# Substitutions in a minibinder against a Paenibacillus VOC domain-containing protein

A tyrosine on one β-strand of the target, a VOC domain-containing protein from Paenibacillus, meets both helices of a 70-residue minibinder, offering its ring to nonpolar side chains and hydrogen bonds to charged ones. All structures and binding effects here are computed, not measured.

Target sequence: MMNEKEATLIKPELGGYFLYVRDLKKAIQMYCSLFEFPVKEEEVLFGHLYFMPNGIIIDSNDMEGRPIPEWLPVSLKLSTTDINTAFNYVQELGFNIVYGIDRSPIVSWFLFKDPDGNTLMMCEDHK

Starting binder: SMSEAERRARVRARIKSLEEDREVFKYIVEYLREKYARTGNEQDAKAKKATEEGIGIIEFRIAALRALLQ

Here is the predicted structure of the unmutated complex.
């Protein structure tokens, strides 16, 4: 397949989104369960990288010993069809709720964090 | 393989999705501002700050994707 733009110096696609963690094995288990991906721990690259099918790159490089912040920016927004079921599910997986379900007029949502302090929002749109 | 037109269309779709998320975050920030004014609950203020900072991440991602289209 010939495409005149395939040989650009910088490819016009983002390669992924880094998610920095301290315990790589634990994070792989938690996030693969969250997204219902099979876990392939034998495919960890260079001892610190794991590429998930949805474009998230779990990386433990240089994270050992870094303090865990109490709050971080919400870095990922996820969607669900059932906010109550998702709320229970993330807790079963080992995530911690940091702001419980709020049922605003156009969205129900909650905030949760992983053991590394990465903060995520779960949303159910009411449109 | 993906054509250039299809690749550009996918980048535009990602931008649109991020713009929609940004609007949800802006709504939530204003909602939490009003809620904190009523409640004085520090957790409402912390959630507001985390969501405001999340807007910054979204805007960075949008800018990066827009650069791919230029």
């Amino acid at each position: 397949m010939m495409n005149e733009k395939e040989a650009t110096l910088i490819k016009p696609e983002l390669g992924g989104y880094f998610l920095y963690v301290r315990d790589l094995k634990k994070a792989i288990q938690m996030y693969c369960s969250l997204f219902e991906f099979p876990v392939k721990e034998e495919e960890v690259l260079f001892g610190h990288l794991y590429f998930m099918p949805n474009g998230i790159i779990i990386d433990s490089n240089d994270m050992e010993g870094r303090p865990i912040p109490e709050w971080l920016p919400v870095s990922l927004k996820l969607s669900t069809t059932d906010i109550n079921t998702a709320f229970n599910y993330v807790q079963e997986l080992g995530f911690n709720i940091v702001y419980g379900i709020d049922r605003s007029p156009i969205v129900s949502w909650f905030l949760f964090k992983d053991p590394d302090g990465n903060t995520l929002m779960m949303c159910e749109d009411h449109k | 393989s993906m054509s250039e037109a299809e690749r550009r269309a996918r980048v535009r779709a990602r931008i649109k999705s991020l713009e929609e998320d940004r609007e949800v975050f802006k709504y939530i920030v204003e909602y939490l501002r009003e809620k904190y004014a009523r409640t004085g609950n520090e957790q409402d203020a912390k959630a507001k700050k985390a969501t405001e900072e999340g807007i910054g991440i979204i805007e960075f991602r949008i800018a990066a994707l827009r650069a791919l289209l230029q």

That tyrosine is target Y99. Binder helix 1 runs past it and across the strand residues K77, V107, W109 and M121. Helix 2 follows the target's E70–S75 loop toward L14 and P12. Each step makes one substitution in the current lead, initially the starting binder, and is compared with that lead.

## Step 1: V24A

V24A is predicted to be damaging. In helix 1, binder V24 only grazes target C123, and the alanine variant cannot be placed reliably on the target. So light a contact hardly explains the loss, though valine may fill space that a methyl group leaves empty.

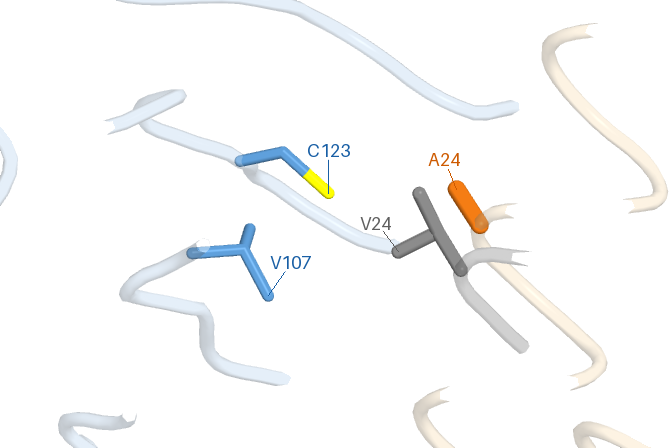
Binder V24A near target V107 and C123, with the old side chain gray, the new one orange and target residues blue. Only one of the repeated predictions is pictured each time, with dashes for its possible hydrogen bonds; a bond that most other predictions lack is treated as absent in the text.

## Step 2: A47M

The prediction for A47M is a damaging effect. Binder A47, in helix 2, rests against target Y99, and with methionine the docking becomes uncertain. The helix probably lies too close to the ring to admit a long side chain.

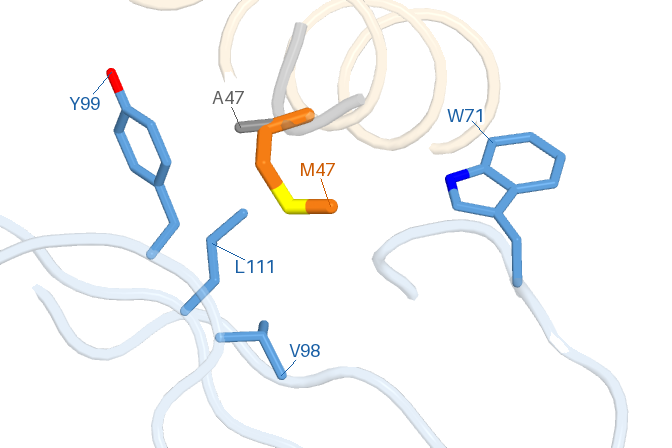
Binder A47M with target W71, V98, Y99 and L111.

## Step 3: L32F

L32F is predicted to be severely damaging. Binder L32, in helix 1, nestles against target Y99 and W109, while the phenylalanine variant has no dependable bound model. Another ring might seem to suit these aromatic neighbors, but the space apparently favors leucine's smaller, branched shape.

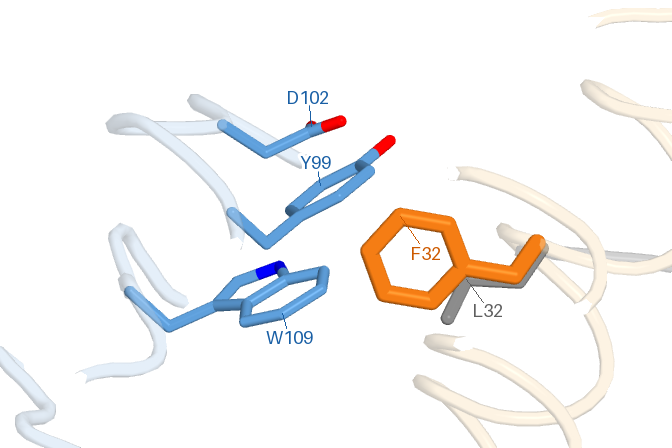
Binder L32F, laid onto the earlier design's pose, with target Y99, D102 and W109.

## Step 4: A50F

For A50F, the computed effect is damaging. Binder A50 touches target W71 and forms a backbone-to-backbone hydrogen bond with V74. The variant's position is unresolved. That bond requires a close approach of the main chains, which a bulky ring would plausibly prevent.

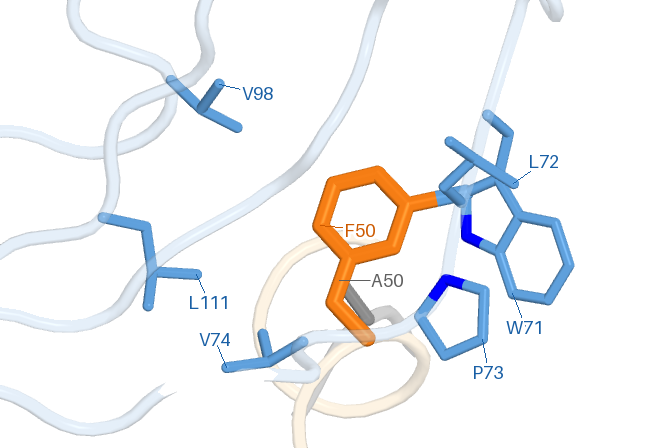
Binder A50F with target W71, L72, P73, V74, V98 and L111.

## Step 5: R61K

R61K is expected to be damaging. In helix 2, binder R61 lies against target Y17 and hydrogen-bonds to the backbone of S75. Lysine keeps the charge but yields no convincing complex, suggesting that arginine's reach and flat, hydrogen-donating guanidinium group matter.

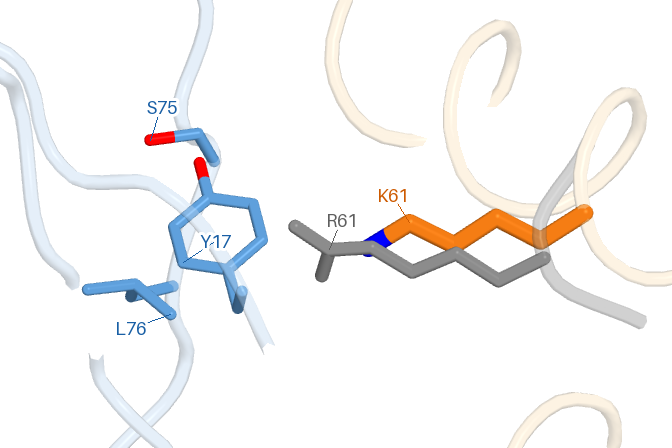
Binder R61K with target Y17, S75 and L76.

## Step 6: E53F

E53F comes out as damaging in the prediction. Binder E53, in helix 2, leans on target P73, and the phenylalanine variant finds no settled orientation. Aromatic rings often stack well on proline, but this spot may prefer a flexible chain whose charged tip can face water.

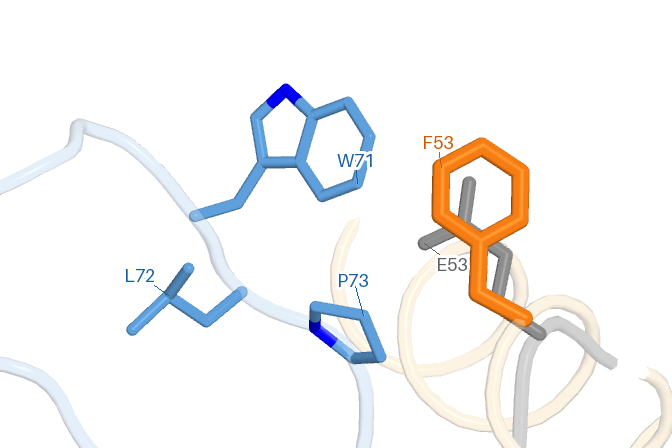
Binder E53F with target W71, L72 and P73.

## Step 7: D44L

A damaging effect is predicted for D44L. Binder D44, early in helix 2, both touches and hydrogen-bonds to target Y99. With leucine, the complex is poorly defined. Leucine's side chain cannot accept a hydrogen bond, and its nonpolar surface seems a poor exchange for one.

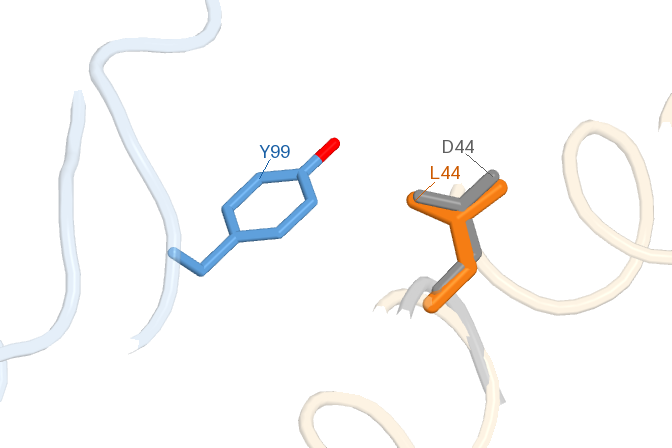
Binder D44L beside target Y99.

## Step 8: I28A

I28A is predicted to be damaging. From helix 1, binder I28 reaches into the hydrophobic patch of target V107, W109 and M121. The alanine variant lacks a trustworthy placement, probably because shortening the side chain leaves a cavity in the middle of the interface.

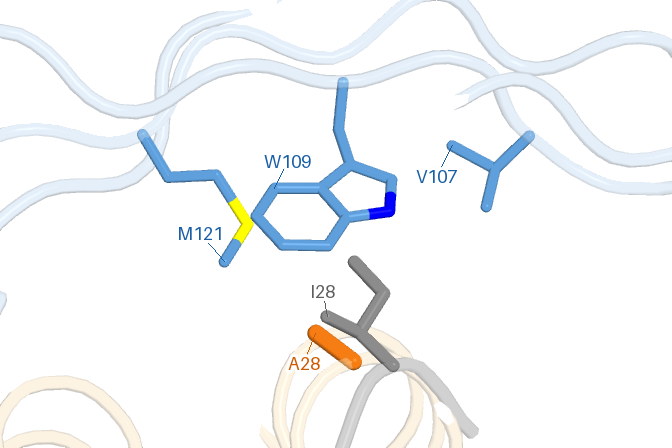
Binder I28A with target V107, W109 and M121.

## Step 9: F25W

Modelling marks F25W as damaging. Binder F25, in helix 1, sits among target V74, M121 and K77, whose long side chain offers nonpolar surface. Tryptophan leaves the binding mode in doubt. The space likely fits a phenyl ring better than the broader indole.

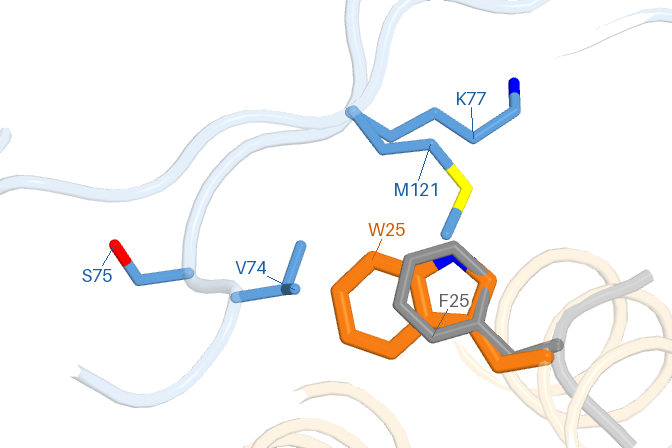
Binder F25W with target V74, S75, K77 and M121.

## Step 10: D21I

With D21I, the predicted result is damaging. Binder D21, in helix 1, lies against target K77 and forms a salt bridge with it. No reliable arrangement emerges for isoleucine, which presumably leaves the lysine's charge without its partner.

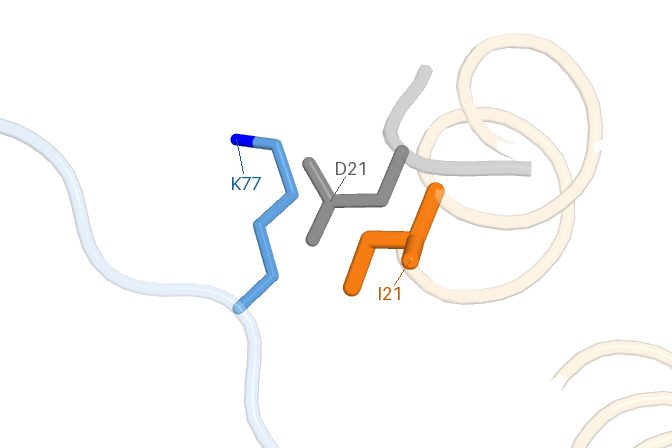
Binder D21I beside target K77.

## Step 11: I28Y

I28Y is predicted to be highly damaging. It replaces the binder isoleucine that meets target V107, W109 and M121, and the variant cannot be docked with confidence. Tyrosine may both crowd the patch and bury a hydroxyl group. Together with I28A, this points to a medium-sized aliphatic side chain.

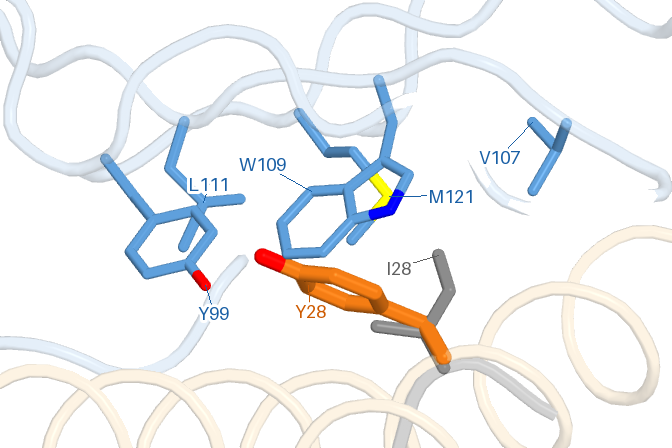
Binder I28Y, laid onto the earlier design's pose, with target Y99, V107, W109, L111 and M121.

## Step 12: Y27T

Y27T is predicted to be tolerated, leaving binding about level. In helix 1, binder Y27 covers target S104, I106 and V107, whereas threonine touches P105 and I106. Binder V24 now meets target V107, and binder Y31 reaches target R103. These shifts may compensate for the missing ring. With no clear gain, the current lead keeps tyrosine.

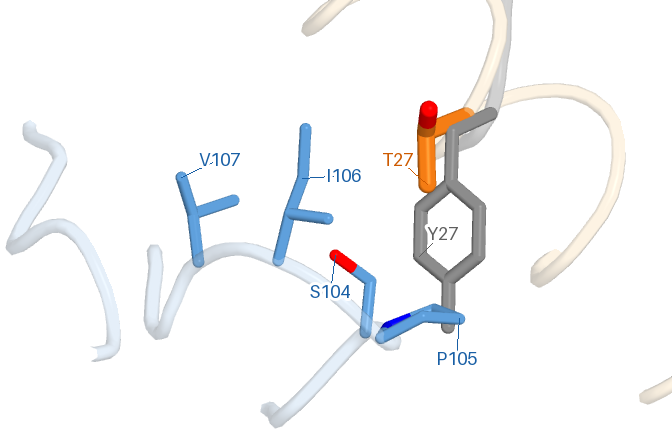
Binder Y27T with target S104, P105, I106 and V107.

## Step 13: F25R

The computed effect of F25R is strongly damaging. The binder phenyl ring against target V74, K77 and M121 gives way to arginine, and no credible complex results. A positive charge is probably unwelcome in a nonpolar pocket beside a lysine. Judging by this and F25W, both size and polarity count here.

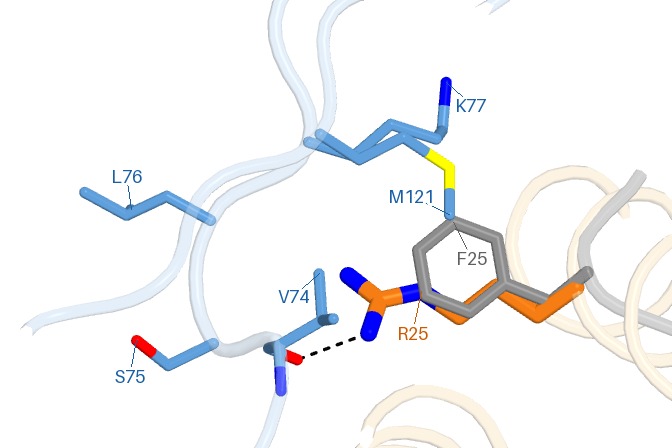
Binder F25R with target V74, S75, L76, K77 and M121.

## Step 14: D21E

D21E is expected to be damaging. Glutamate retains the charge that binder D21 presents to target K77, yet the variant's placement is uncertain. Isoleucine removes the charge and glutamate moves it outward, so the salt bridge seems to need an acid of aspartate's length.

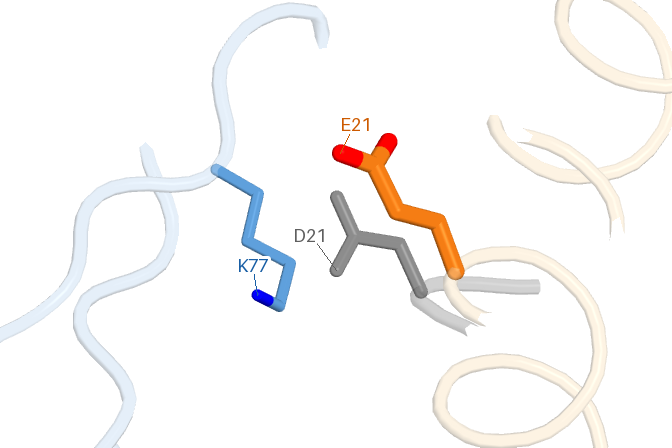
Binder D21E beside target K77.

## Step 15: L68A

L68A is predicted to be advantageous. Near the end of helix 2, binder L68 contacts target P12 and E13, while alanine keeps only P12. The contacts alone do not explain the gain, but a smaller side chain may let the helix settle against this loop without pressing on the charged glutamate. The L68A variant becomes the current lead.

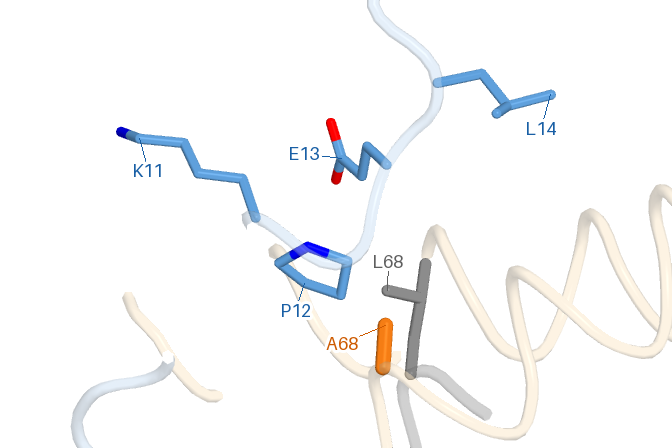
Binder L68A with target K11, P12, E13 and L14.

## Step 16: E53Y

Against the current lead, E53Y is predicted to be damaging. The binder glutamate beside target P73 becomes a tyrosine, and the bound arrangement is unclear. As phenylalanine also fares poorly, the likely cause is the rigid ring or the lost charge, and a hydroxyl group remedies neither.

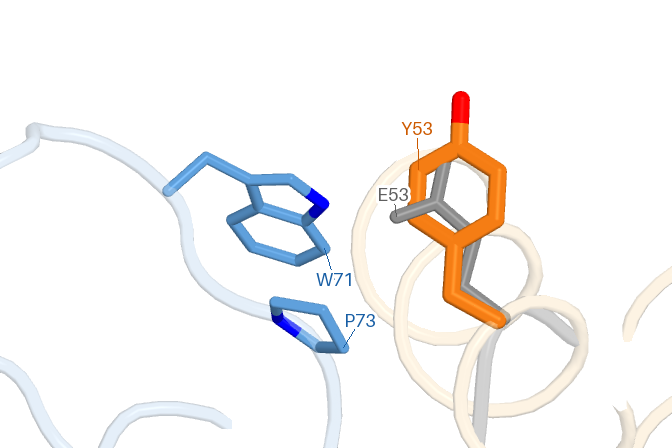
Binder E53Y with target W71 and P73.

## Step 17: Y27F

For Y27F, the prediction is damaging. Phenylalanine keeps the binder tyrosine's contacts with target S104, I106 and V107, and binder V11 newly touches target P12, so the contacts do not account for the decline. Tyrosine and the tolerated threonine both carry a hydroxyl, which hints that polarity suits this position next to the target's serine.

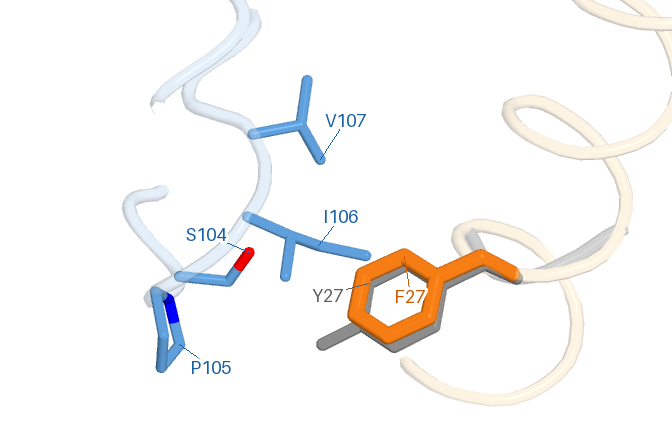
Binder Y27F with target S104, P105, I106 and V107.

## Step 18: Q43L

Q43L is predicted to be strongly advantageous. Early in helix 2, binder Q43 merely brushes target V98 and Y99, whereas leucine sits against W71 and Y99. A nonpolar side chain probably buries aromatic surface that the polar amide uses poorly. Q43L joins L68A in the current lead.

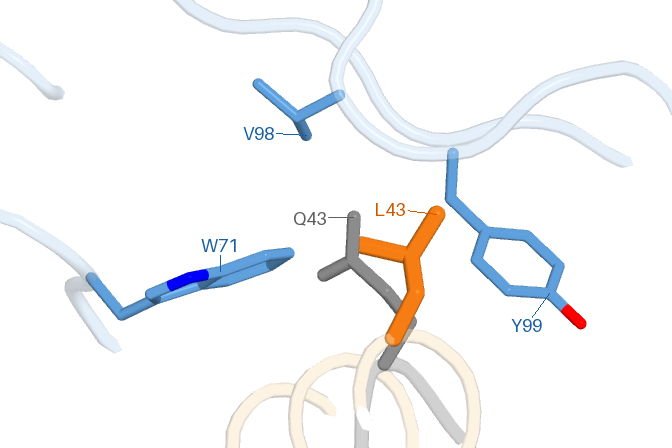
Binder Q43L with target W71, V98 and Y99.

## Step 19: A64I

A severely damaging effect is computed for A64I. Binder A64, in helix 2, touches target L14, and so does isoleucine. The unchanged partner gives no direct explanation, but the bulkier, β-branched side chain may push the helix away from the loop. The current lead retains alanine.

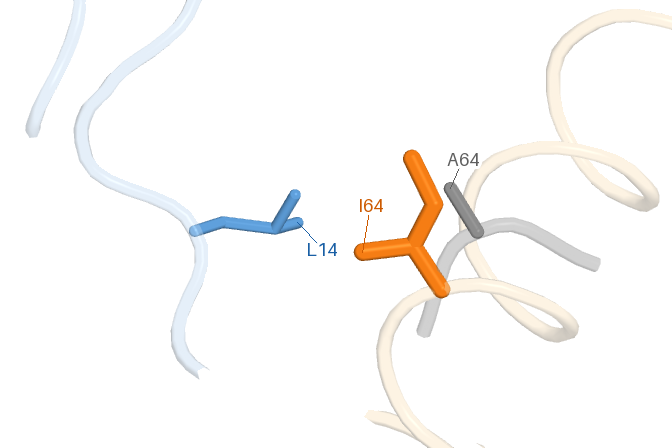
Binder A64I beside target L14.

## The resulting design

The best design overall carries Q43L and L68A. Its predicted binding is far better than that of the starting binder, and its interface is modelled with confidence. The central contacts persist, and binder Y27 shows a hydrogen bond to target S104.

Final binder: SMSEAERRARVRARIKSLEEDREVFKYIVEYLREKYARTGNELDAKAKKATEEGIGIIEFRIAALRAALQ

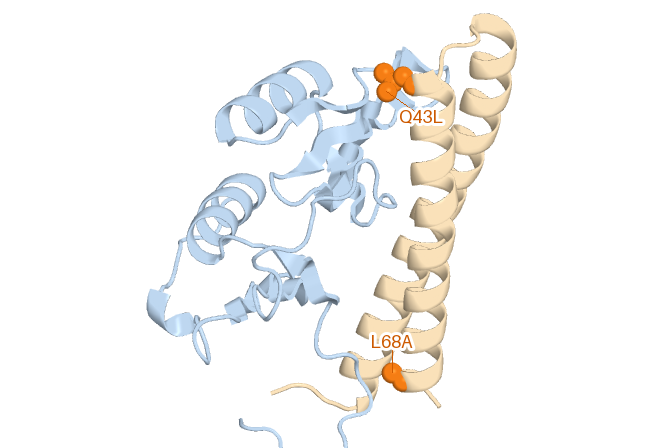
The final complex, with the target pale blue, the binder pale orange and the side chains changed by Q43L and L68A as orange spheres.

## What this target wants from a binder

The predictions favor closely fitted hydrophobic side chains at the center: binder F25 against target V74, K77 and M121, I28 against V107, W109 and M121, and L32 against Y99 and W109. They also favor valine over alanine at binder position 24 and, strongly, leucine over glutamine at 43, where it meets target W71 and Y99.

Around this core, they favor specific polar partners: binder D21 for target K77, D44 for Y99, and R61 for Y17 and the S75 backbone. Binder position 27 appears to suit a hydroxyl-bearing residue, and 53 prefers glutamate to the aromatics tried. Binder Y31 and K35 pair with target D102, and binder K46 with target E70, though these remain untested by substitution.

Where helix 2 runs close to the target, at binder positions 47, 50, 64 and 68, the predictions favor alanine. They argue against adding bulk there, against larger rings or buried charge in the core, and against hollowing out position 28. Even swaps that preserve charge, such as D21E and R61K, are predicted to weaken binding.